# Reviewing a nanobody interface with Ycf4

The target is the photosystem I assembly protein Ycf4 from Chattonellaceae, possibly a single domain of it: MNKSIFILKLKTEPIQNFYKNQITLVQFNAIFPYFKNFFLFENLSIVAWGNLGDDIIKYYRKGDYVIVEGVLNTIKNNQSIVDVKSEITSLQLTILKIYPLFTI

The starting binder is a 125-residue nanobody: QVQLVESGGGLVQAGGSLRLACIASGRLSSNVIMAWFRQAPGKEREFVAAINWKTGRTYYGESVKGRFTISRDNAKNTVYLQMNRLKPEDTAVYFCAAIDLSRDSRGKPDAIYFWGQGTQVTVSS

Co-folded model of the target and the binder:
């Protein structure tokens, strides 16, 4: 498991769901605030589970900068042969730790 | 324990440049982010730029992207902020911070902030 530390800016409000009515799942999109290359600044999908997700829904909002530790994955999706074959690649980050970047 | 000392602030005309330096004394952990923040009178502290000390990856606030460059000199334990094309809106006290992510507080990971005393940057029109 390749854990990495990132600084992100939240692009959407965190949205809370419940997996099997018991386990918190929180999702939002974020951007990396370091771009030299505009093509690679696409929305990053973020997921957080359990108590960490609970904390995110309580304390973080769209526009916040955060420091996260997490695992970055790619997800591929292919279409049928009837259509022009295409591969859709997206990035998802599963958060293990989160810290506010701005502290008073 | 780490102590931070900023330097390089001053008065400059719009369109000009300044280079801030932040010298860290004491031991920096391997899991630290060095950052610049700024605070104008009556406003909240604003993120400017950051560098991951271990990886060298850099991050910039939207208001300074393309104009400011953060860099490091590991041998001197120094972080720099090169500020180009300065605007009156950049007028603020600039603070260096070390954000230690390797500290453990009562068995929990904790982000510990160490702050410098700040250096004034004034940009006149």
């Amino acid at each position: 498991m390749n854990k990495s530390i990132f600084i992100l800016k939240l692009k959407t409000e965190p949205i809370q769901n419940f997996y099997k009515n018991q386990i918190t799942l929180v999702q939002f999109n974020a951007i990396f605030p370091y771009f030299k290359n505009f093509f690679l600044f696409e929305n990053l999908s973020i997921v957080a589970w359990g108590n960490l997700g609970d904390d995110i829904i309580k304390y973080y909002r769209k526009g916040d900068y955060v420091i996260v530790e997490g695992v970055l994955n790619t997800i591929k999706n292919n279409q049928s042969i009837v259509d022009v074959k295409s591969e859709i690649t997206s990035l998802q980050l599963t958060i293990l730790k989160i810290y506010p970047l701005f502290t008073i | 324990q780490v102590q931070l000392v900023e330097s390089g602030g001053g008065l400059v005309q719009a369109g000009g440049s300044l280079r801030l330096a932040c010298i860290a004394s004491g031991r920096l952990s391997s899991n630290v982010i060095m950052a610049w923040f700024r605070q104008a009178p009556g406003k909240e502290r604003e993120f400017v730029a950051a560098i991951n000390w271990k990886t060298g990856r850099t991050y910039y606030g939207e208001s300074v992207k393309g104009r400011f460059t953060i860099s490091r000199d590991n041998a001197k334990n120094t972080v720099y902020l090169q500020m180009n094309r300065l605007k009156p809106e950049d007028t603020a006290v600039y603070f260096c911070a070390a954000i230690d992510l390797s500290r453990d507080s009562r068995g929990k990971p904790d982000a510990i902030y160490f702050w410098g005393q700040g250096t004034q940057v004034t940009v006149s029109s």

The starting site is a largely hydrophobic strand surface, including target Ile5, Ile7, Tyr65, Ile67 and Tyr99 to Phe102, beside a loop carrying Pro33 to Phe35. The binder meets it with its CDR loops and framework. Numbering runs sequentially along each chain, not by an antibody scheme.

All structures and outcomes here are computed, so experiments could tell a different story. Each trial is compared with the baseline, the best design up to that point.

## Trial 1: T58I and Y113F

Binder Thr58, in CDR2, grazes target Tyr34. Tyr113, in CDR3, hydrogen-bonds to the backbone of target Pro100 and Leu101 and rests against Thr103. With both replacements, the target is predicted to find an essentially unchanged partner, so the baseline stays.

The pose is different, however. Ile58 has no lasting contact, and Phe113, lacking the hydroxyl, lies against target Pro33 and Tyr34.

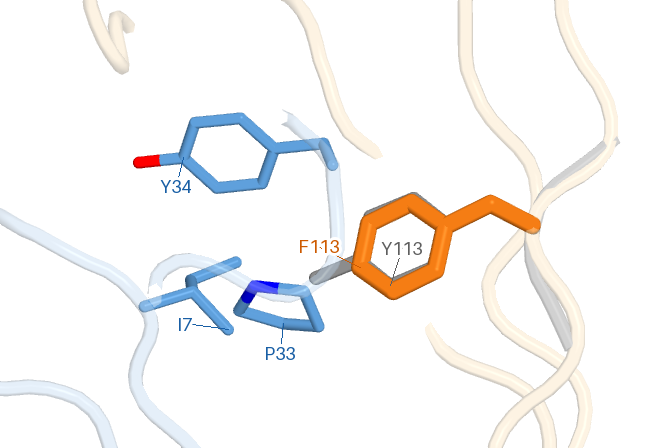
Y113F near target Ile7, Pro33 and Tyr34, with the old binder overlaid on the new pose, the old side chain gray, the new one orange and target residues blue. In every panel, a dashed line is a polar contact in that particular model; the text goes by what most predictions agree on, which may be fewer bonds.

## Trial 2: Y59W and G107D

Binder Tyr59, in CDR2, lies against target Phe6, Ile7 and Pro33, while Gly107 in CDR3 has no stable contact. Predicted binding improves greatly, and both replacements enter the baseline.

The pose shifts, and Trp59 meets target Ile5, Ile7 and Tyr34. Framework Phe37 gains target Tyr65, and Phe47 trades target Leu101 for Ile7 and Pro33. The broader indole plausibly covers this hydrophobic patch better. Asp107 makes no lasting contact, but this trial cannot divide the credit.

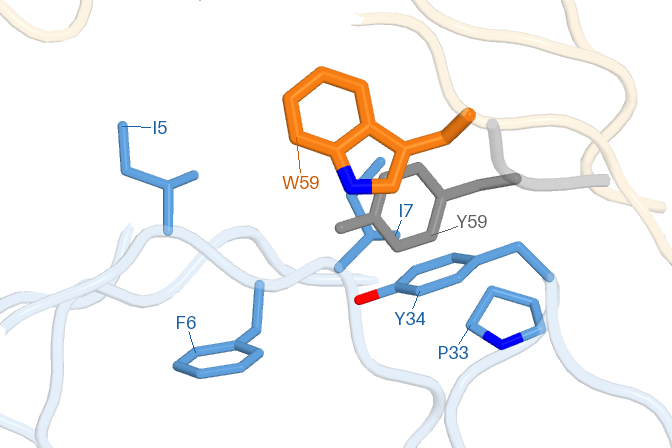
Y59W beside target Ile5, Phe6, Ile7, Pro33 and Tyr34.

## Trial 3: I99V

Binder Ile99, in CDR3, sits against target Ile67, Tyr99 and Leu101. The modelled interface is more stable after the replacement, and Val99 is carried forward.

Valine keeps the same partners. Binder Ala35 now reaches target Leu101, Phe95 reaches target Phe102, and Arg45 gains a backbone hydrogen bond to target Tyr65. Removing a methyl group may let the surrounding surfaces settle closer.

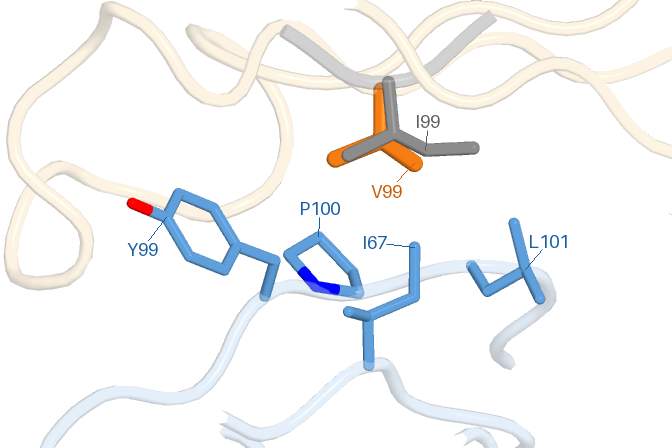
I99V among target Ile67, Tyr99, Pro100 and Leu101.

## Trial 4: A97Y and S105D

In CDR3, Ala97 brushes target Leu101, and Ser105 touches target Lys97 and Tyr99. If we introduce both replacements, we expect much looser binding, so neither is kept.

No reliable pose emerges. Tyrosine may be too bulky for the alanine's space, although the aspartate could also be responsible.

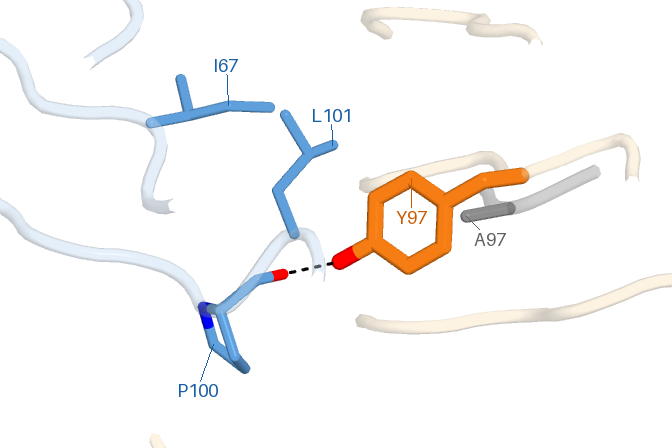
A97Y near target Ile67, Pro100 and Leu101.

## Trial 5: R57V and S105I

Binder Arg57, in CDR2, hydrogen-bonds to the backbone of target Ile5, and Ser105 touches target Lys97 and Tyr99. In a word, the prediction is worse, and the baseline stands.

Val57 cannot donate a side-chain hydrogen bond and loses contact. Ile105 moves to target Tyr59, Tyr60 and Pro100, while binder Arg103 loses its backbone hydrogen bond to target Tyr99. The new hydrophobic contacts apparently fail to repay the losses.

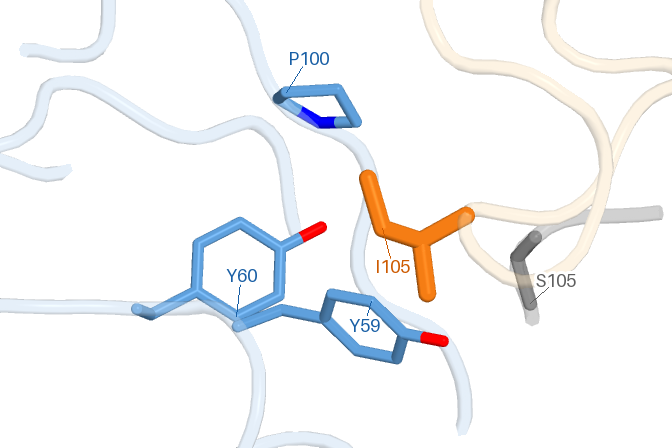
S105I near target Tyr59, Tyr60 and Pro100, with the old binder overlaid on the new pose.

## Trial 6: N52V and S105A

Binder Asn52, in CDR2, only skims target Ile5, while Ser105 lies by target Lys97 and Tyr99. Swapped into the baseline, the pair severely impairs predicted binding and is dropped.

The variant has no dependable pose. Both replacements remove polar groups that might support loop shape, but the contacts do not explain so large an effect.

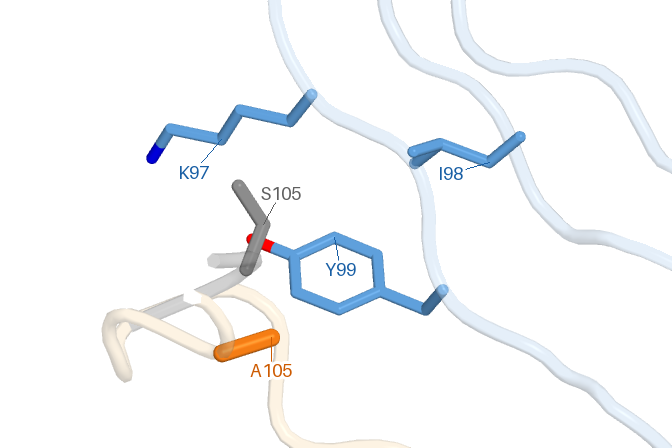
S105A beside target Lys97, Ile98 and Tyr99.

## Trial 7: P109V

Binder Pro109, in CDR3, rests on the helical target residue Tyr59. With valine engineered in, the target is predicted to find a far looser partner, so proline stays.

Val109 lies against target Lys9 instead, and binder Arg45 loses its bond to target Tyr65. Proline's restricted backbone probably helps hold CDR3 in place.

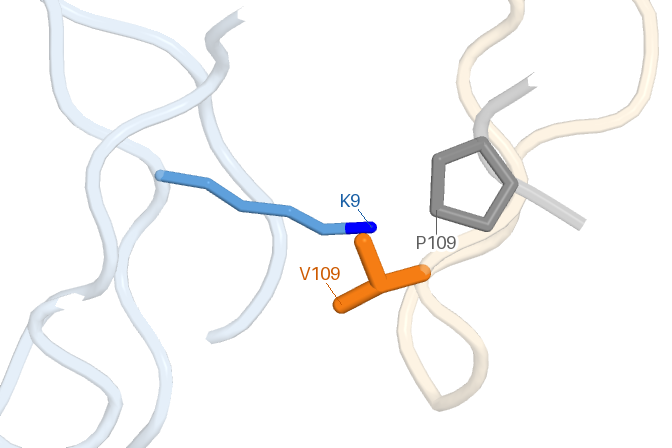
P109V near target Lys9, with the old binder overlaid on the new pose.

## Trial 8: R57T and S105T

Binder Arg57 bonds to the backbone of target Ile5, and Ser105 contacts target Lys97 and Tyr99. Computed binding deteriorates after these replacements, leaving the baseline as it is.

Thr57 is polar but apparently too short to reach the target. Thr105 keeps only target Tyr99, to which binder Arg103 again loses its bond. As in trial 5, either replacement could carry the cost.

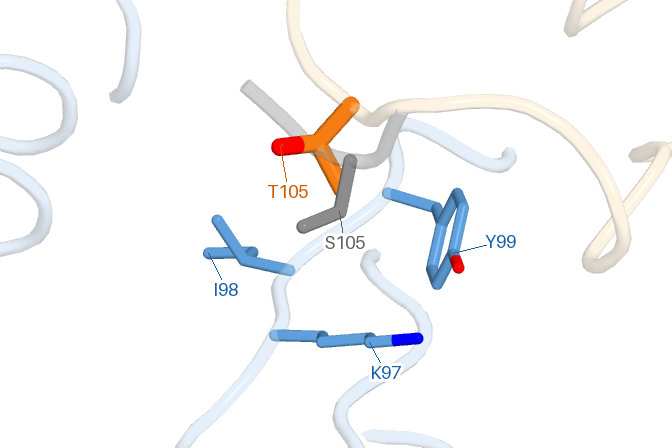
S105T beside target Lys97, Ile98 and Tyr99.

## Trial 9: V99L

Binder Val99 nestles against target Ile67, Tyr99 and Leu101. With leucine, the predicted interface is much less stable, and valine remains.

Leu99 loses target Leu101. Binder Tyr113 gains a hydrogen bond to the backbone of target Phe102, but Arg45 loses its bond to target Tyr65. As with isoleucine, extra bulk seems to hinder close seating.

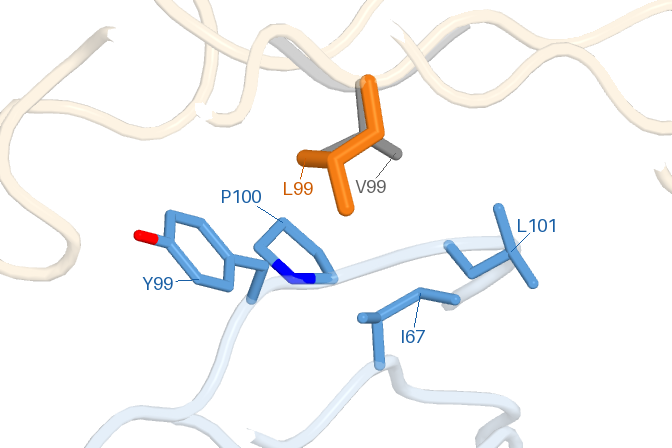
V99L among target Ile67, Tyr99, Pro100 and Leu101.

## Trial 10: W59R and Y113L

Binder Trp59 covers target Ile7 and Tyr34, while Tyr113 lies along target Pro100, Leu101 and Phe102. Introducing both replacements gives far looser predicted binding, and they are set aside.

No convincing pose is found. Removing aromatic rings from separate hydrophobic patches is a plausible cause, though their shares are unknown.

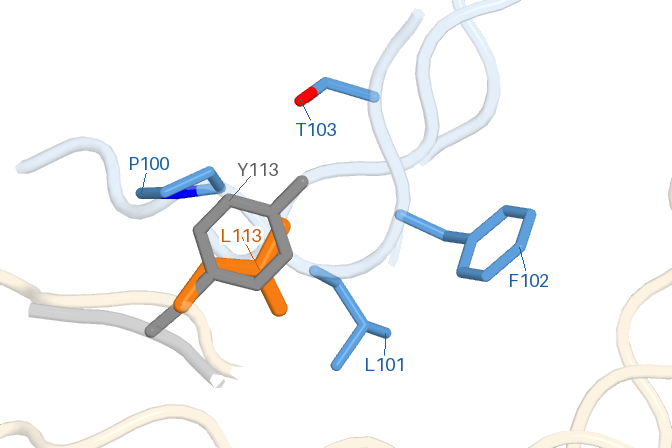
Y113L near target Pro100, Leu101, Phe102 and Thr103, with the variant overlaid on the earlier pose.

## Trial 11: V99I and D110S

Binder Val99 contacts target Ile67, Tyr99 and Leu101, and Asp110 in CDR3 has no regular partner. Summed up, the prediction is much worse, so the baseline holds.

The pose shifts. Ile99 retains only target Ile67, and Ser110 grazes target Tyr99. Binder Ala35 loses target Leu101, and the salt bridge to target Lys9 passes from binder Glu44 to Glu62. The drop exceeds what simply undoing trial 3 would suggest, so D110S may contribute.

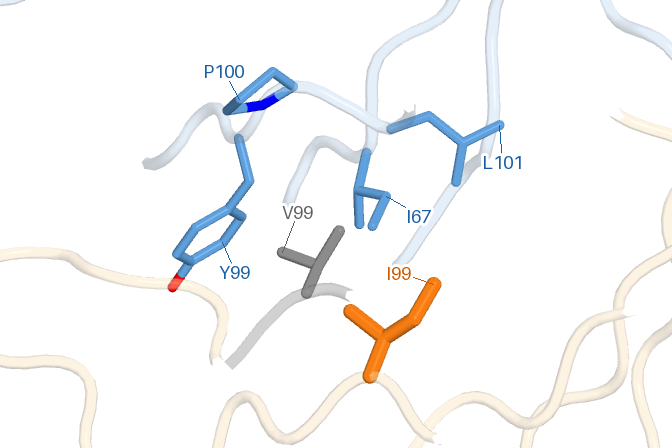
V99I among target Ile67, Tyr99, Pro100 and Leu101.

## Trial 12: W59S and Y113Q

Binder Trp59 meets target Ile7 and Tyr34, and Tyr113 meets target Pro100 to Phe102. Placed in the baseline, these replacements sharply impair modelled binding and are not retained.

The pose is again unresolved. Smaller polar side chains presumably cover these nonpolar surfaces poorly.

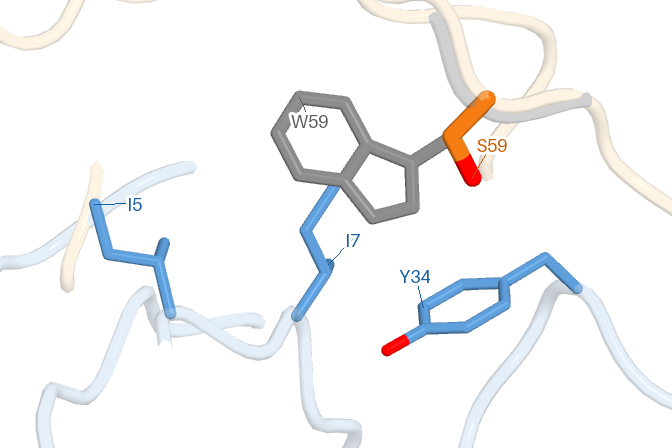
W59S near target Ile5, Ile7 and Tyr34, with the variant overlaid on the earlier pose.

## Trial 13: W59Y

Binder Trp59 rests against target Ile7 and Tyr34. With tyrosine restored, the target is expected to find a looser partner, so tryptophan stays.

The tyrosine touches the same residues, and binder Leu101 gains target Ile67, but Arg57 loses its bond to target Ile5. This isolated reversal supports a role for tryptophan in trial 2, perhaps through better positioning of CDR2.

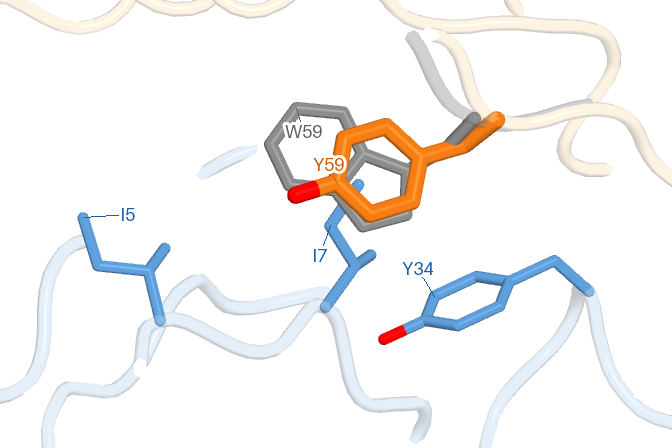
W59Y beside target Ile5, Ile7 and Tyr34.

## Trial 14: W59S

Here binder Trp59, which covers target Ile7 and Tyr34, is the only residue replaced. Predicted binding deteriorates sharply, and the baseline is unchanged.

No trustworthy pose remains. Serine alone therefore suffices for a loss like that in trial 12, probably because it leaves the hydrophobic patch uncovered.

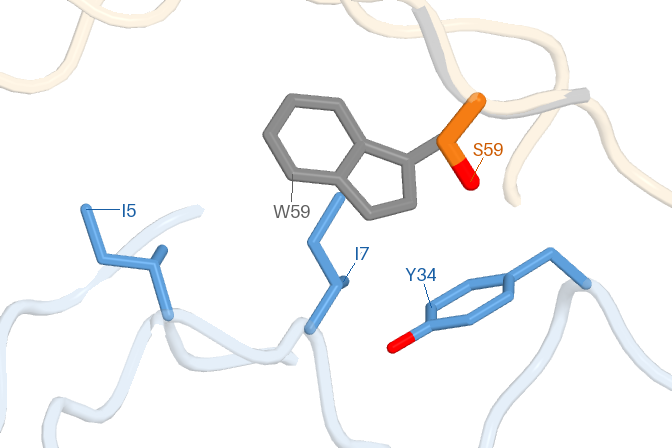
W59S near target Ile5, Ile7 and Tyr34, with the variant overlaid on the earlier pose.

## Trial 15: S105M and I112V

In CDR3, Ser105 touches target Lys97 and Tyr99, and Ile112 touches target Tyr99 and Pro100. The modelled interface is about as stable as before, and the baseline is kept.

Met105 reaches target Pro100, while Val112 keeps only target Tyr99. Binder Arg103 loses its backbone bond without evident cost, hinting that the Arg57 replacements matter more in trials 5 and 8.

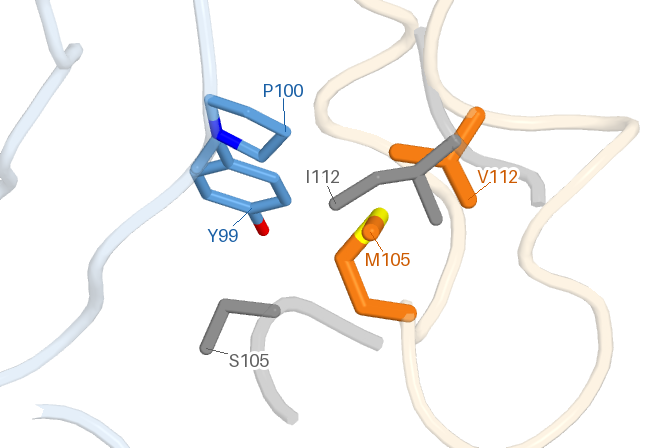
S105M and I112V near target Tyr99 and Pro100, with the old binder overlaid on the new pose.

## Trial 16: W59M and R103Q

Binder Trp59 lies on target Ile7 and Tyr34, and Arg103 in CDR3 makes a backbone hydrogen bond to target Tyr99. With both replacements, we expect much looser binding, and neither is adopted.

The binder takes a different pose, with Met59 against target Tyr99, Pro100, Leu101 and Ile104, and Gln103 out of regular contact. A flexible hydrophobic chain may be a poor substitute for the indole, though R103Q is not tested separately.

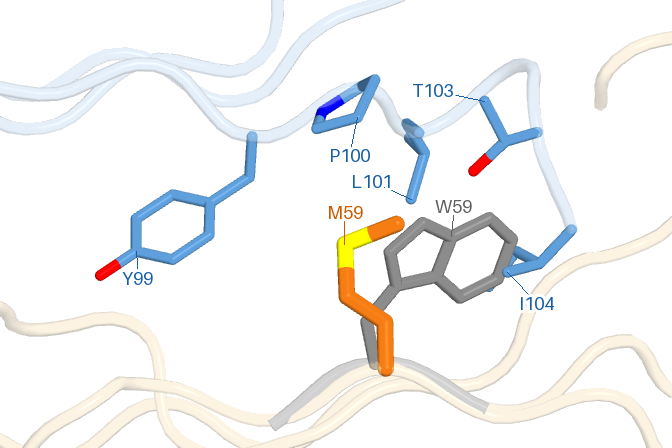
W59M near target Tyr99, Pro100, Leu101, Thr103 and Ile104, with the old binder overlaid on the new pose.

## The resulting design

The best design is that of trial 3, carrying Y59W, I99V and G107D: QVQLVESGGGLVQAGGSLRLACIASGRLSSNVIMAWFRQAPGKEREFVAAINWKTGRTWYGESVKGRFTISRDNAKNTVYLQMNRLKPEDTAVYFCAAVDLSRDSRDKPDAIYFWGQGTQVTVSS

It is predicted to bind far better than the starting binder, with moderate confidence in the modelled interface.

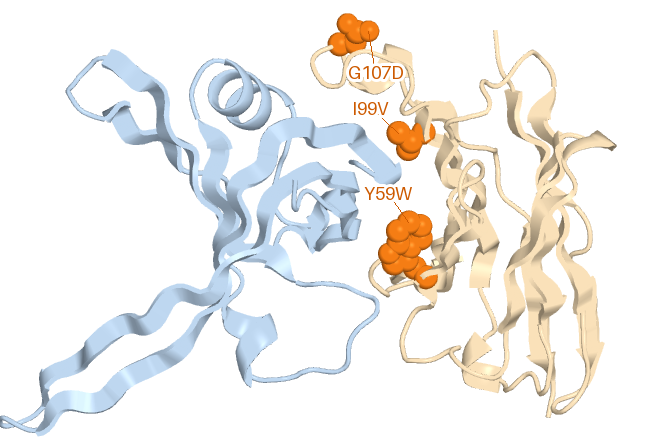
The whole final complex, with the target pale blue, the binder pale orange and side chains that differ from the start as orange spheres.

## What this target wants

The predictions favor a large aromatic at binder position 59, over target Ile7 and Tyr34, with tryptophan ahead of tyrosine. They favor compact valine at 99, against target Ile67, Tyr99 and Leu101, and proline at 109, by the target helix. Paired replacements more tentatively support Arg57 for reaching the target backbone and an aromatic at 113 along target Pro100 to Phe102.

The framework also carries the modelled interface, though its contacting residues are untested. Binder Phe37, Phe47 and Phe95 supply hydrophobic contact, while Glu44 and Arg45 form salt bridges with target Lys9 and Asp64. In CDR3, Arg106 pairs with target Asp55.

The predictions argue against serine at 59, extra bulk at 99 and valine at 109, and less directly against arginine or methionine at 59 and short side chains at 57. Lightly contacting binder residues such as Asn52, Ala97 and Asp110 also deserve caution, since each is replaced in a pair with a large predicted loss.